# Reading a nanobody's interface with an HxlR-family regulator

The target is a bacterial DNA-binding transcriptional regulator of the HxlR family. The site spans helices, strands and loops, and mixes arginines with hydrophobic side chains.

Target sequence: MTSSVTTYQCSVAATVDVAGGKWKPLIVHYLMDGTKRFGELQRLIGTVTQRSLTLQLRELESHGIVTREVFAEVPPRVEYTLTPFGKTLAPVLEAMKKWGDAYIERLEQPGCR

Starting nanobody, 122 residues: EVQLVESGGRLVRTGGSLRLSCAASGFTVSDYSMGWFRQAPGKEREVVAAIWYGGTTTWHADSVKGRFTISRDNAKNTVYLQMNSLKPEDTAVYYCAANEGEAWYESFINYWGQGTQVTVSS

Co-folded model of the target and the binder:
């Protein structure tokens, strides 16, 4: 449970707390086009460990950004979907991508794929 | 060091009941999704029950649904499998498993116990 007494000095800090870091923006990015299974997210991100991905998804769920659903098949399947609130991060992700593309261009490397 | 130690496997008659225990050390069971797999003679190891991290959401394979119940005691850092109405086809080595992710195929499981033999006689 996120502390209800947390007072943010800056609105940017709130965004970083909820959706920042190495993995959360990528998770949200890949969920923008629909529901994904855990394994799909891991493959799309590429370098994240199962443990890290689980912890990141757990935090995103606790902040109301994603929902998690368990399907009773054999073996069981778990899916993640952005909430309507989570989808409101789209402009934030677009801004991050635009800035990142410009930064990568300075390094003469391929952009975000 | 992460360890999972199963206990409780034994010989029981058809229709009998048995409870398996899995004591965990080196981690907190509530932080992981925990499960029970079984391997019958000549068969591949398969998941029969799971309990998801952080709560009480459980899953049971159709072959054991209504007869087996997975549970977790966070205070004792232990996972259980209550097995009722046992049948000869339930004869297998039962393994406790800890899952850092969400996929329940054998190749995705991070930690295994050594197994405990359950034999159901006709």
């Amino acid at each position: 449970m996120t502390s209800s007494v947390t007072t943010y000095q800056c609105s940017v800090a709130a965004t970083v707390d909820v959706a920042g870091g190495k993995w959360k923006p990528l998770i949200v990015h890949y969920l923008m086009d629909g529901t994904k299974r855990f394994g799909e997210l891991q493959r799309l991100i590429g370098t994240v460990t199962q443990r890290s991905l689980t912890l990141q998804l757990r935090e995103l769920e606790s902040h109301g950004i994603v929902t998690r659903e368990v399907f009773a098949e054999v073996p069981p399947r778990v899916e993640y979907t952005l909430t309507p609130f989570g989808k409101t991060l789209a402009p934030v992700l677009e801004a991050m991508k635009k800035w990142g593309d410009a930064y990568i261009e300075r390094l003469e490397q391929p952009g975000c794929r | 060091e992460v360890q999972l130690v199963e206990s409780g496997g034994r010989l029981v008659r058809t229709g009998g009941s048995l409870r398996l225990s899995c004591a965990a050390s080196g981690f907190t069971v509530s932080d992981y999704s925990m499960g029970w797999f079984r391997q019958a003679p000549g068969k591949e190891r398969e998941v029969v029950a799971a309990i998801w991290y952080g709560g009480t959401t459980t899953w049971h394979a159709d072959s054991v649904k209504g007869r087996f119940t997975i549970s977790r005691d966070n205070a004792k850092n232990t996972v259980y499998l209550q097995m009722n109405s046992l049948k000869p086809e339930d004869t297998a080595v039962y393994y406790c498993a800890a899952n850092e992710g969400e996929a329940w195929y054998e190749s995705f499981i991070n930690y295994w116990g050594q197994g405990t033999q359950v034999t159901v006689s006709s």

All structures and binding effects here are computed rather than measured. Numbering runs sequentially along each chain, with no antibody scheme. Each mutant is built on and compared with the parent, the best design so far.

## The CDR loops and the target's helices

Does D31E + Y53F + E100R tend to improve or spoil binding? It is predicted to spoil it. In the parent, the backbone of binder D31 hydrogen-bonds to target R51 and R58, binder Y53 rests against target T54, R58 and R68, and binder E100 lies along target R51. The mutant cannot be placed reliably. An arginine facing R51 may be repelled, but the three effects cannot be separated.

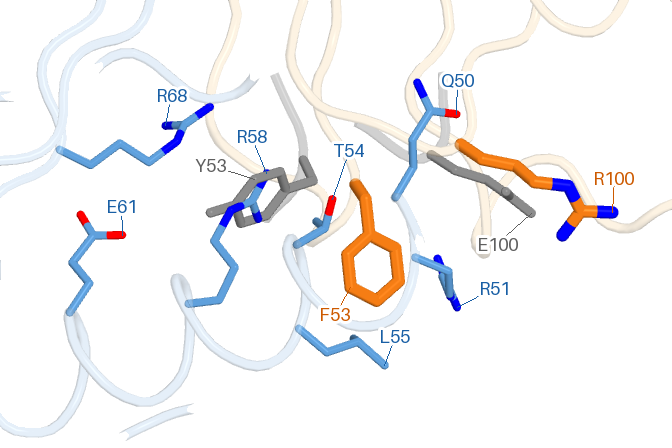
Y53F and E100R near target R51, T54, R58 and R68, with old side chains gray, new ones orange and target residues blue. Throughout, dashed lines are the polar contacts of just the one model drawn; the description keeps to bonds found in a majority of the models.

Does A103E make the nanobody a weaker binder? No, it is predicted to make a far stronger one. The CDR3 alanine has no lasting contact, whereas glutamate forms a salt bridge with target R37, leans on F38 and hydrogen-bonds to the backbone of G39. Its length and negative charge probably let it reach partners that a methyl group cannot. This mutant becomes the parent.

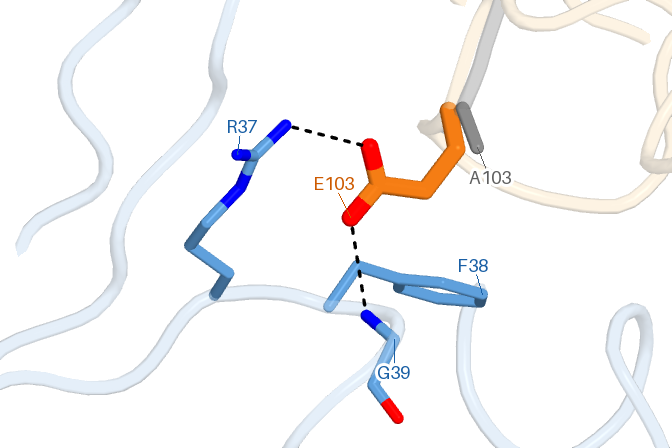
A103E beside target R37, F38 and G39.

## The target's strands and the loop between them

Would you expect W59V + N99Y + G101K to destabilize the complex? Yes, the modeled complex is greatly destabilized. Binder W59, in CDR2, covers target A72, E73, V74 and P76 and hydrogen-bonds to the E73 backbone, while binder N99 and G101 only graze the target. No dependable pose emerges. Valine may be too small to cover the loop, or the larger CDR3 side chains may crowd the interface.

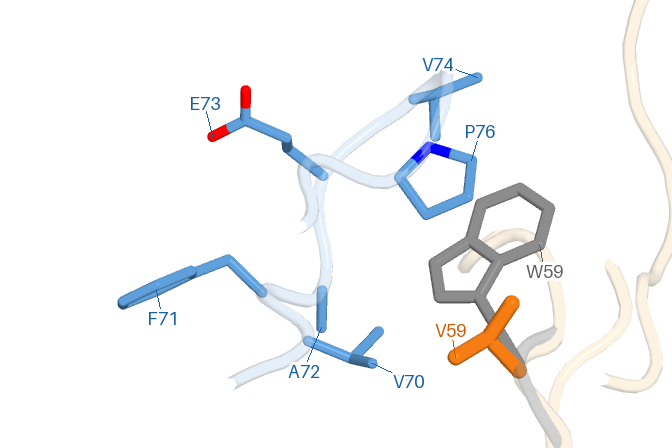
W59V laid onto the parent's pose, near target A72, E73, V74 and P76.

Can you tell whether E102R helps or harms binding? It harms predicted binding severely. Binder E102 forms salt bridges with target R58 and R68, hydrogen-bonds to Y80 and sits against F38 and V78. Reversing its charge removes a partner for both arginines and brings a third near them, which probably explains why the mutant has no convincing pose.

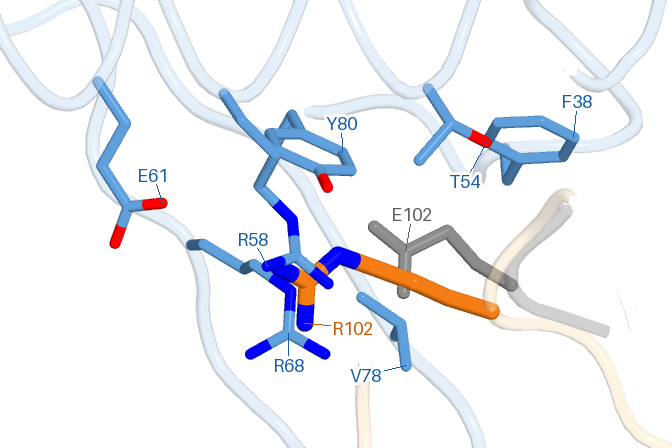
E102R laid onto the parent's pose, among target F38, R58, R68 and Y80.

Is the nanobody a weaker binder with D31Y + W59L + E102N? Yes, it is computed to be much weaker. Leucine offers the target loop less surface than binder W59, and asparagine lacks the charge that pairs binder E102 with target R58 and R68. Binder D31 contributes a backbone hydrogen bond to target R51. With the mutant's placement uncertain, any of the three could share the blame.

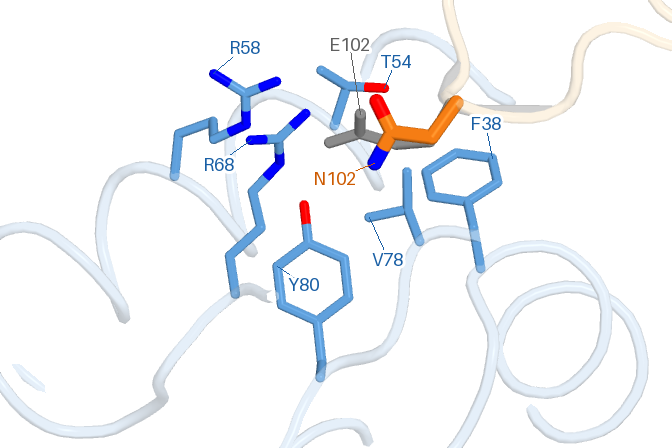
E102N laid onto the parent's pose, near target R58, R68 and Y80.

## Along the helical face

Would Y53N destabilize the complex? Yes, that is the prediction. Binder Y53 lies against target T54, L55 and R58. Asparagine keeps the backbone hydrogen bond to R58 and adds one from its side chain, but gives up the packing. Nearby, binder Y32 replaces D31 in bonding to target R51. A small polar residue seems to suit this spot less than a more hydrophobic one.

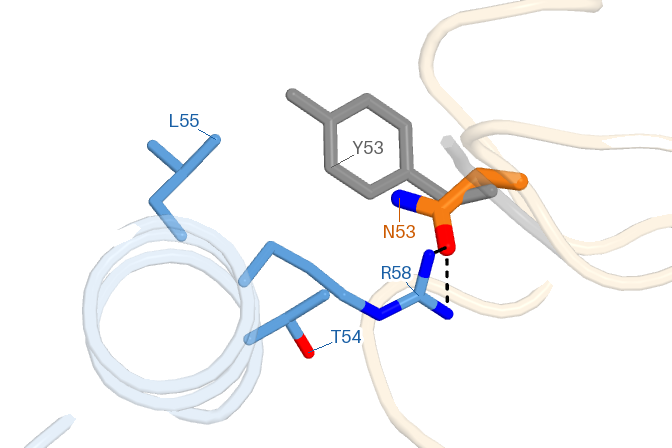
Y53N beside target T54, L55 and R58.

Does F108N tend to improve or spoil binding? It improves predicted binding and is carried forward. The local contacts do not explain why: binder F108 hydrogen-bonds through its backbone to target Q50, which the asparagine only brushes. Elsewhere, binder Y105 gains a hydrogen bond to target R37, and the packing of binder Y53 and E102 shifts, so CDR3 may be settling differently.

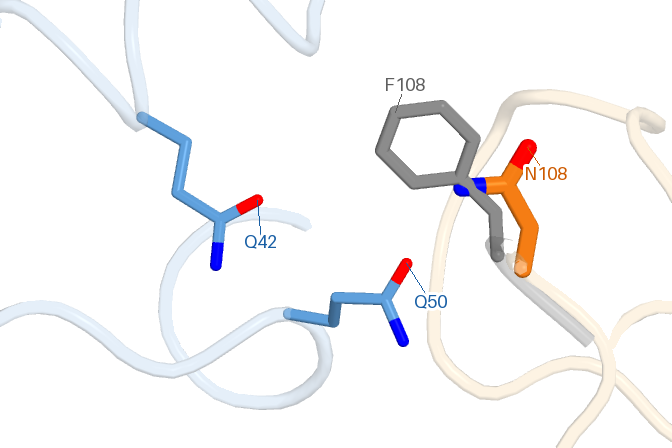
F108N near target Q42 and Q50.

Does E103A make this new parent a weaker binder? Yes, a far weaker one by prediction. Returning to alanine removes the salt bridge with target R37 and the contact with F38, and binder Y105 also loses its hydrogen bond to R37. The glutamate appears both to hold this patch and to help position a neighbor.

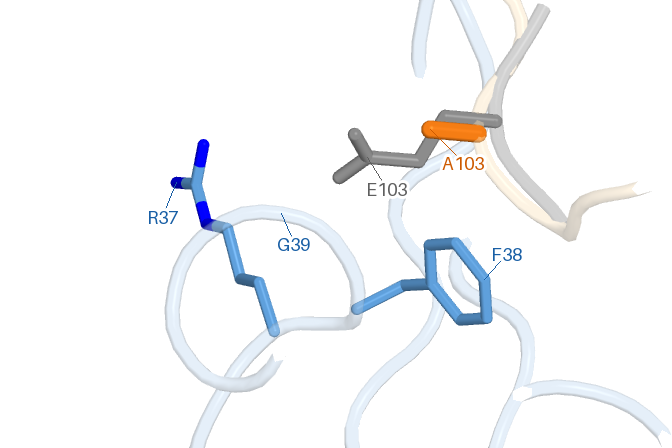
E103A beside target R37, F38 and G39.

## CDR3 and the target's arginines

Would you expect W52I + E100H + E102L to destabilize the complex? Yes, the computed loss is large. Binder W52 spreads across target R68, V70, P76 and V78, while binder E100 and E102 face target arginines. Shrinking the ring and removing two acids plausibly costs both packing and attraction, though there is no trustworthy pose to confirm it.

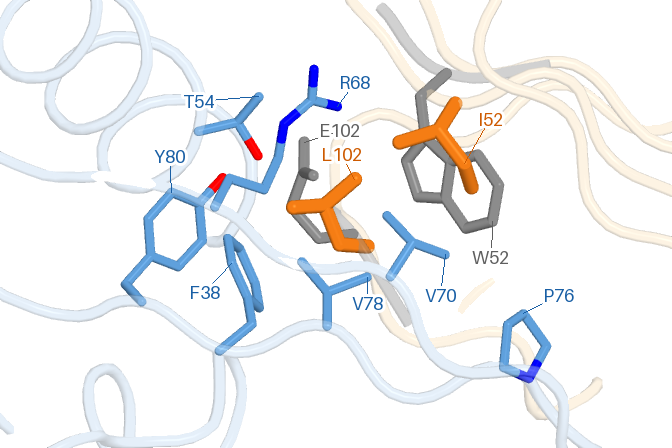
E102L and W52I among target F38, R68, V70, P76 and Y80.

Is binding improved or spoiled by Y32E + E100W + E102W? It is predicted to be badly spoiled. Binder Y32 only skims target R51, and an acid there does not rescue this combination. The tryptophans bring bulk without charge, and neither can replace the salt bridges from binder E102 to target R58 and R68. That is a likely cause, but the mutant's contacts remain unresolved.

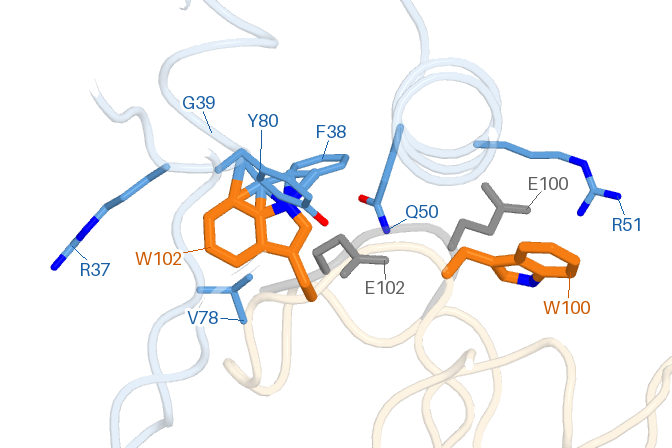
E102W and E100W near target F38, Q50, R51 and Y80.

Does E103D + Y105R + N110T weaken the binder? Yes, modeled binding is weaker. Aspartate keeps the charge at binder position 103 but is one carbon shorter, and the salt bridge to target R37 disappears. Binder Y105 bonds to target R37 and rests on P75, whereas arginine puts a positive charge near target R37 and R43. Threonine loses a faint contact with target Q50. Short reach and repulsion may both contribute.

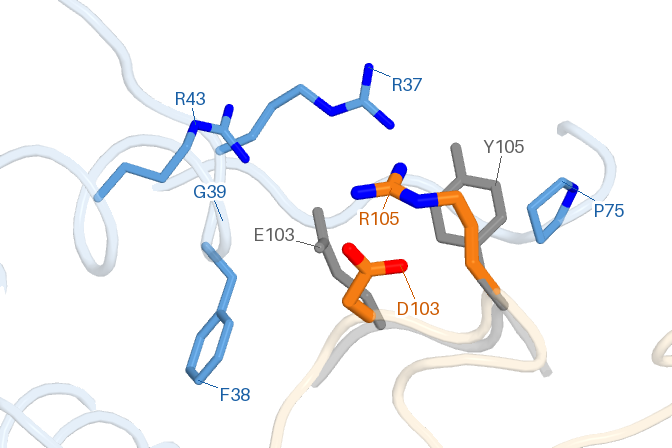
Y105R and E103D near target R37, F38, R43 and P75.

## The CDR2 tryptophans and neighboring CDR3

Is W59F + E100S + G101Q likely to destabilize the complex? Yes, the prediction is a much less stable complex. Phenylalanine gives the target loop a smaller ring, serine removes an acid beside target R51, and glutamine adds bulk where binder G101 passes close to target F38, Q50 and T54. Without a reliable pose, none can be singled out.

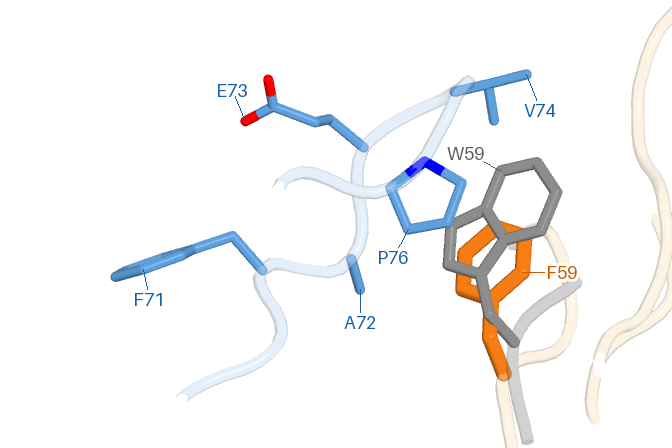
W59F beside target A72, E73, V74 and P76.

Does W59L alone help or harm binding? It does great harm to predicted binding. Binder W59 lies over target E73, V74 and P76 and hydrogen-bonds to the E73 backbone. Leucine touches A72 and P76 and makes no such bond, while binder Y53 loses its packing with target L55 and its backbone bond to R58. The broad indole ring probably helps seat CDR2 as a whole.

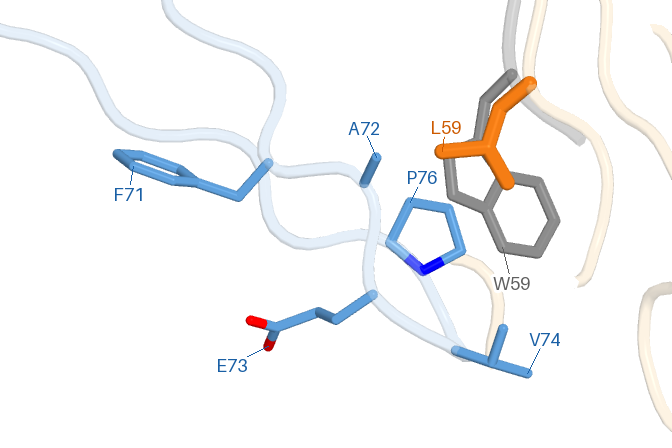
W59L beside target A72, E73, V74 and P76.

Does W52L + E102Q + E103L make a weaker binder? Yes, it is expected to be far weaker. Glutamine resembles binder E102 in shape but cannot form its salt bridges to target R58 and R68. The leucines remove the acid facing target R37 and the ring over target V70 and P76. No clear binding mode remains, and the losses may compound.

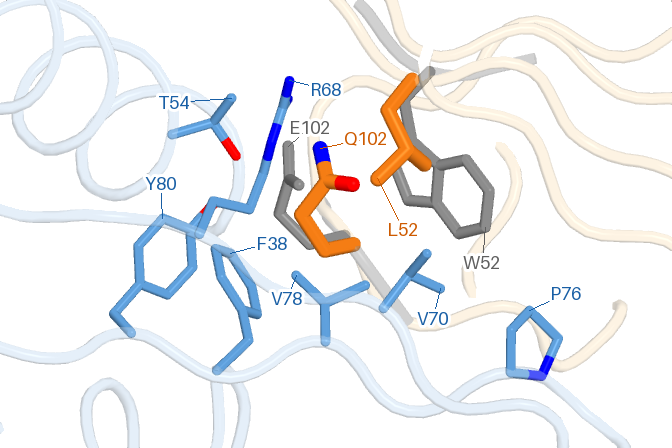
E102Q and W52L among target R68, V70, P76, V78 and Y80.

## Around target R51, T54 and R58

Would you expect E100Y + G101Y + E102F to destabilize the complex? Yes, computed stability falls sharply. Three aromatic rings replace two acids and a glycine in a stretch of CDR3 that runs close to target R51 and T54. The mutant has no well-defined pose, and both crowding and lost charge are reasonable explanations.

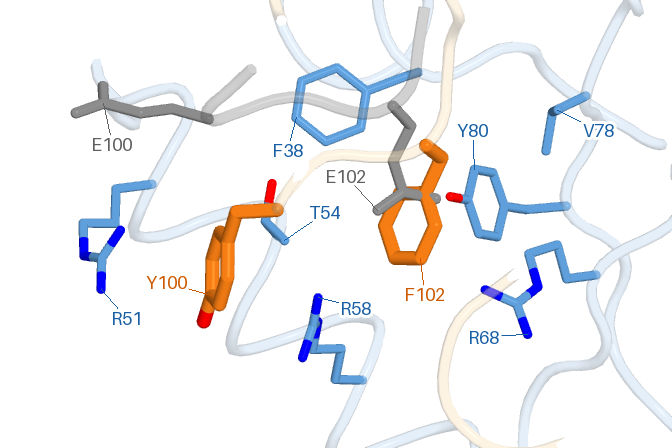
E102F and E100Y near target F38, R51, T54, R58 and R68.

Does D31E alone tend to improve or spoil binding? By prediction, it seems to do neither, so the parent keeps D31. Glutamate retains the backbone hydrogen bond to target R51 and adds a salt bridge with it. The cost of ordering a longer side chain and displacing water may cancel the gain.

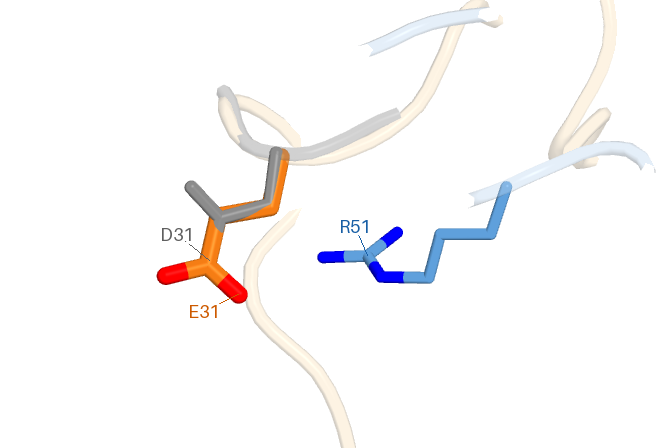
D31E beside target R51.

Is the binder weaker with G54F + G101S + E102Y? Yes, its predicted binding is much weaker. Binder G54 lightly touches target R58, and binder G101 skirts target F38, Q50 and T54, so added side chains may lack room. Tyrosine also removes the charge paired with target R58 and R68. These remain inferences, since the mutant cannot be positioned with confidence.

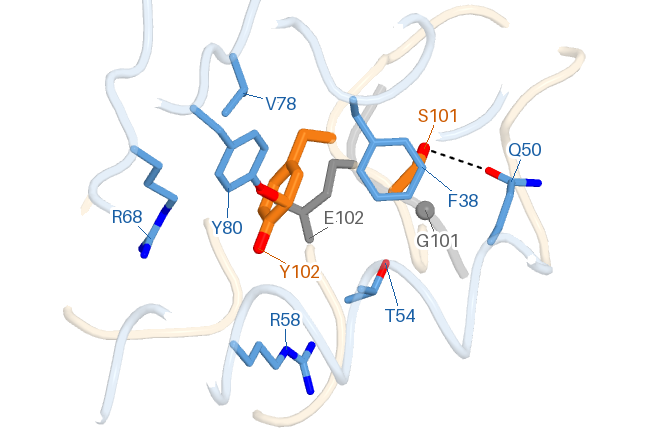
E102Y and G101S among target F38, T54, R58, R68 and Y80.

Would Y53I + T57S + E100D destabilize the complex? No, the modeled complex is stabilized, and this mutant becomes the parent. Binder D100 keeps the glutamate's contacts with target R51 and T54, and adds a salt bridge and a backbone hydrogen bond with R51, plus a hydrogen bond to Q50. Binder S57 hydrogen-bonds to target R68, which threonine only grazes. Binder I53 keeps the backbone bond to target R58 but loses the tyrosine's packing.

Elsewhere, binder N108 gains a hydrogen bond to target Q50, and binder W59 gains contact with target V70 while losing its bond to E73. The new polar contacts plausibly outweigh the losses, but no single substitution can claim the gain.

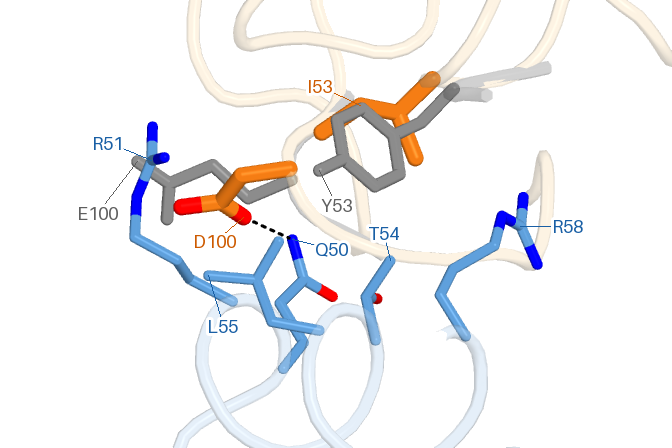
E100D and Y53I near target Q50, R51, T54, L55 and R58.

## The patch at target R37 and F38

Does E103V tend to improve or spoil binding? It is predicted to spoil it greatly. Valine still rests on target F38, but loses the salt bridge to R37 and the hydrogen bond to the G39 backbone. Binder S57, D100 and Y105 also lose hydrogen bonds. Hydrophobic contact alone appears insufficient here.

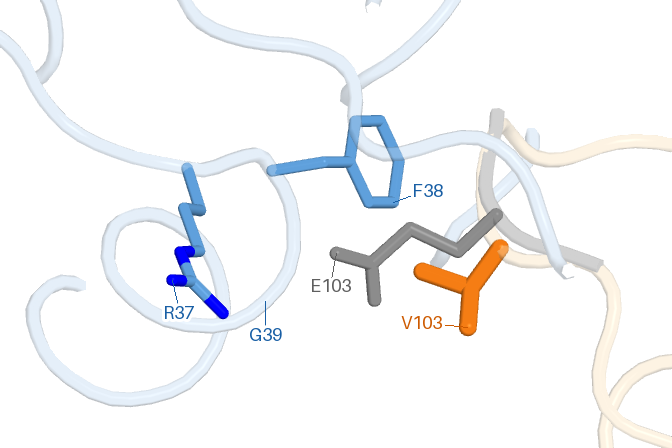
E103V beside target R37, F38 and G39.

## The interface as a whole

The best design carries Y53I + T57S + E100D + A103E + F108N. It is predicted to bind far better than the starting nanobody, and its interface is modeled with confidence.

Its sequence: EVQLVESGGRLVRTGGSLRLSCAASGFTVSDYSMGWFRQAPGKEREVVAAIWIGGTSTWHADSVKGRFTISRDNAKNTVYLQMNSLKPEDTAVYYCAANDGEEWYESNINYWGQGTQVTVSS

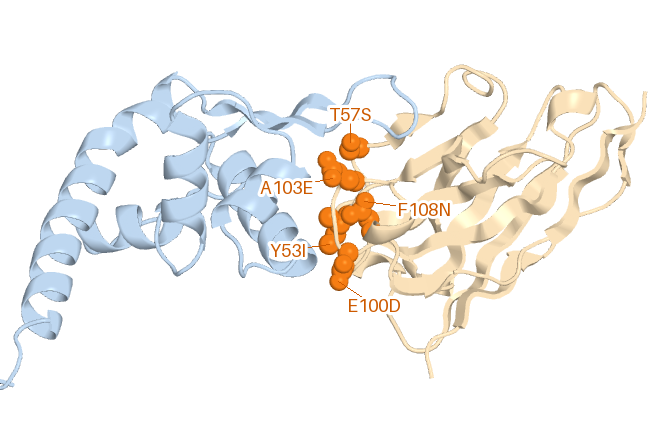
The whole final complex, with the target pale blue, the binder pale orange and side chains that differ from the start as orange spheres.

The predictions favor an acidic CDR3 matched to the target's arginines. Binder position 102 does best with glutamate, bridging target R58 and R68 and bonding to Y80. Binder position 103 also does best with glutamate, which reaches target R37 and the G39 backbone. Aspartate at binder position 100 fits target Q50 and R51, although its benefit is seen only together with binder I53 and S57.

They also favor broad aromatic surfaces over the target's strands and loop. Tryptophan at binder position 59 has the clearest support, while binder W52 and Y105 make contacts that look useful but are changed only in combinations. Asparagine is preferred to phenylalanine at binder position 108.

On the binder, the predictions argue against a positive charge at 102, alanine or valine at 103, a smaller side chain at 59 and asparagine at 53. Combinations that remove the CDR3 acids or enlarge G101 also fare poorly. An added hydrogen bond or salt bridge does not guarantee better predicted binding, so weigh each against what the substitution gives up.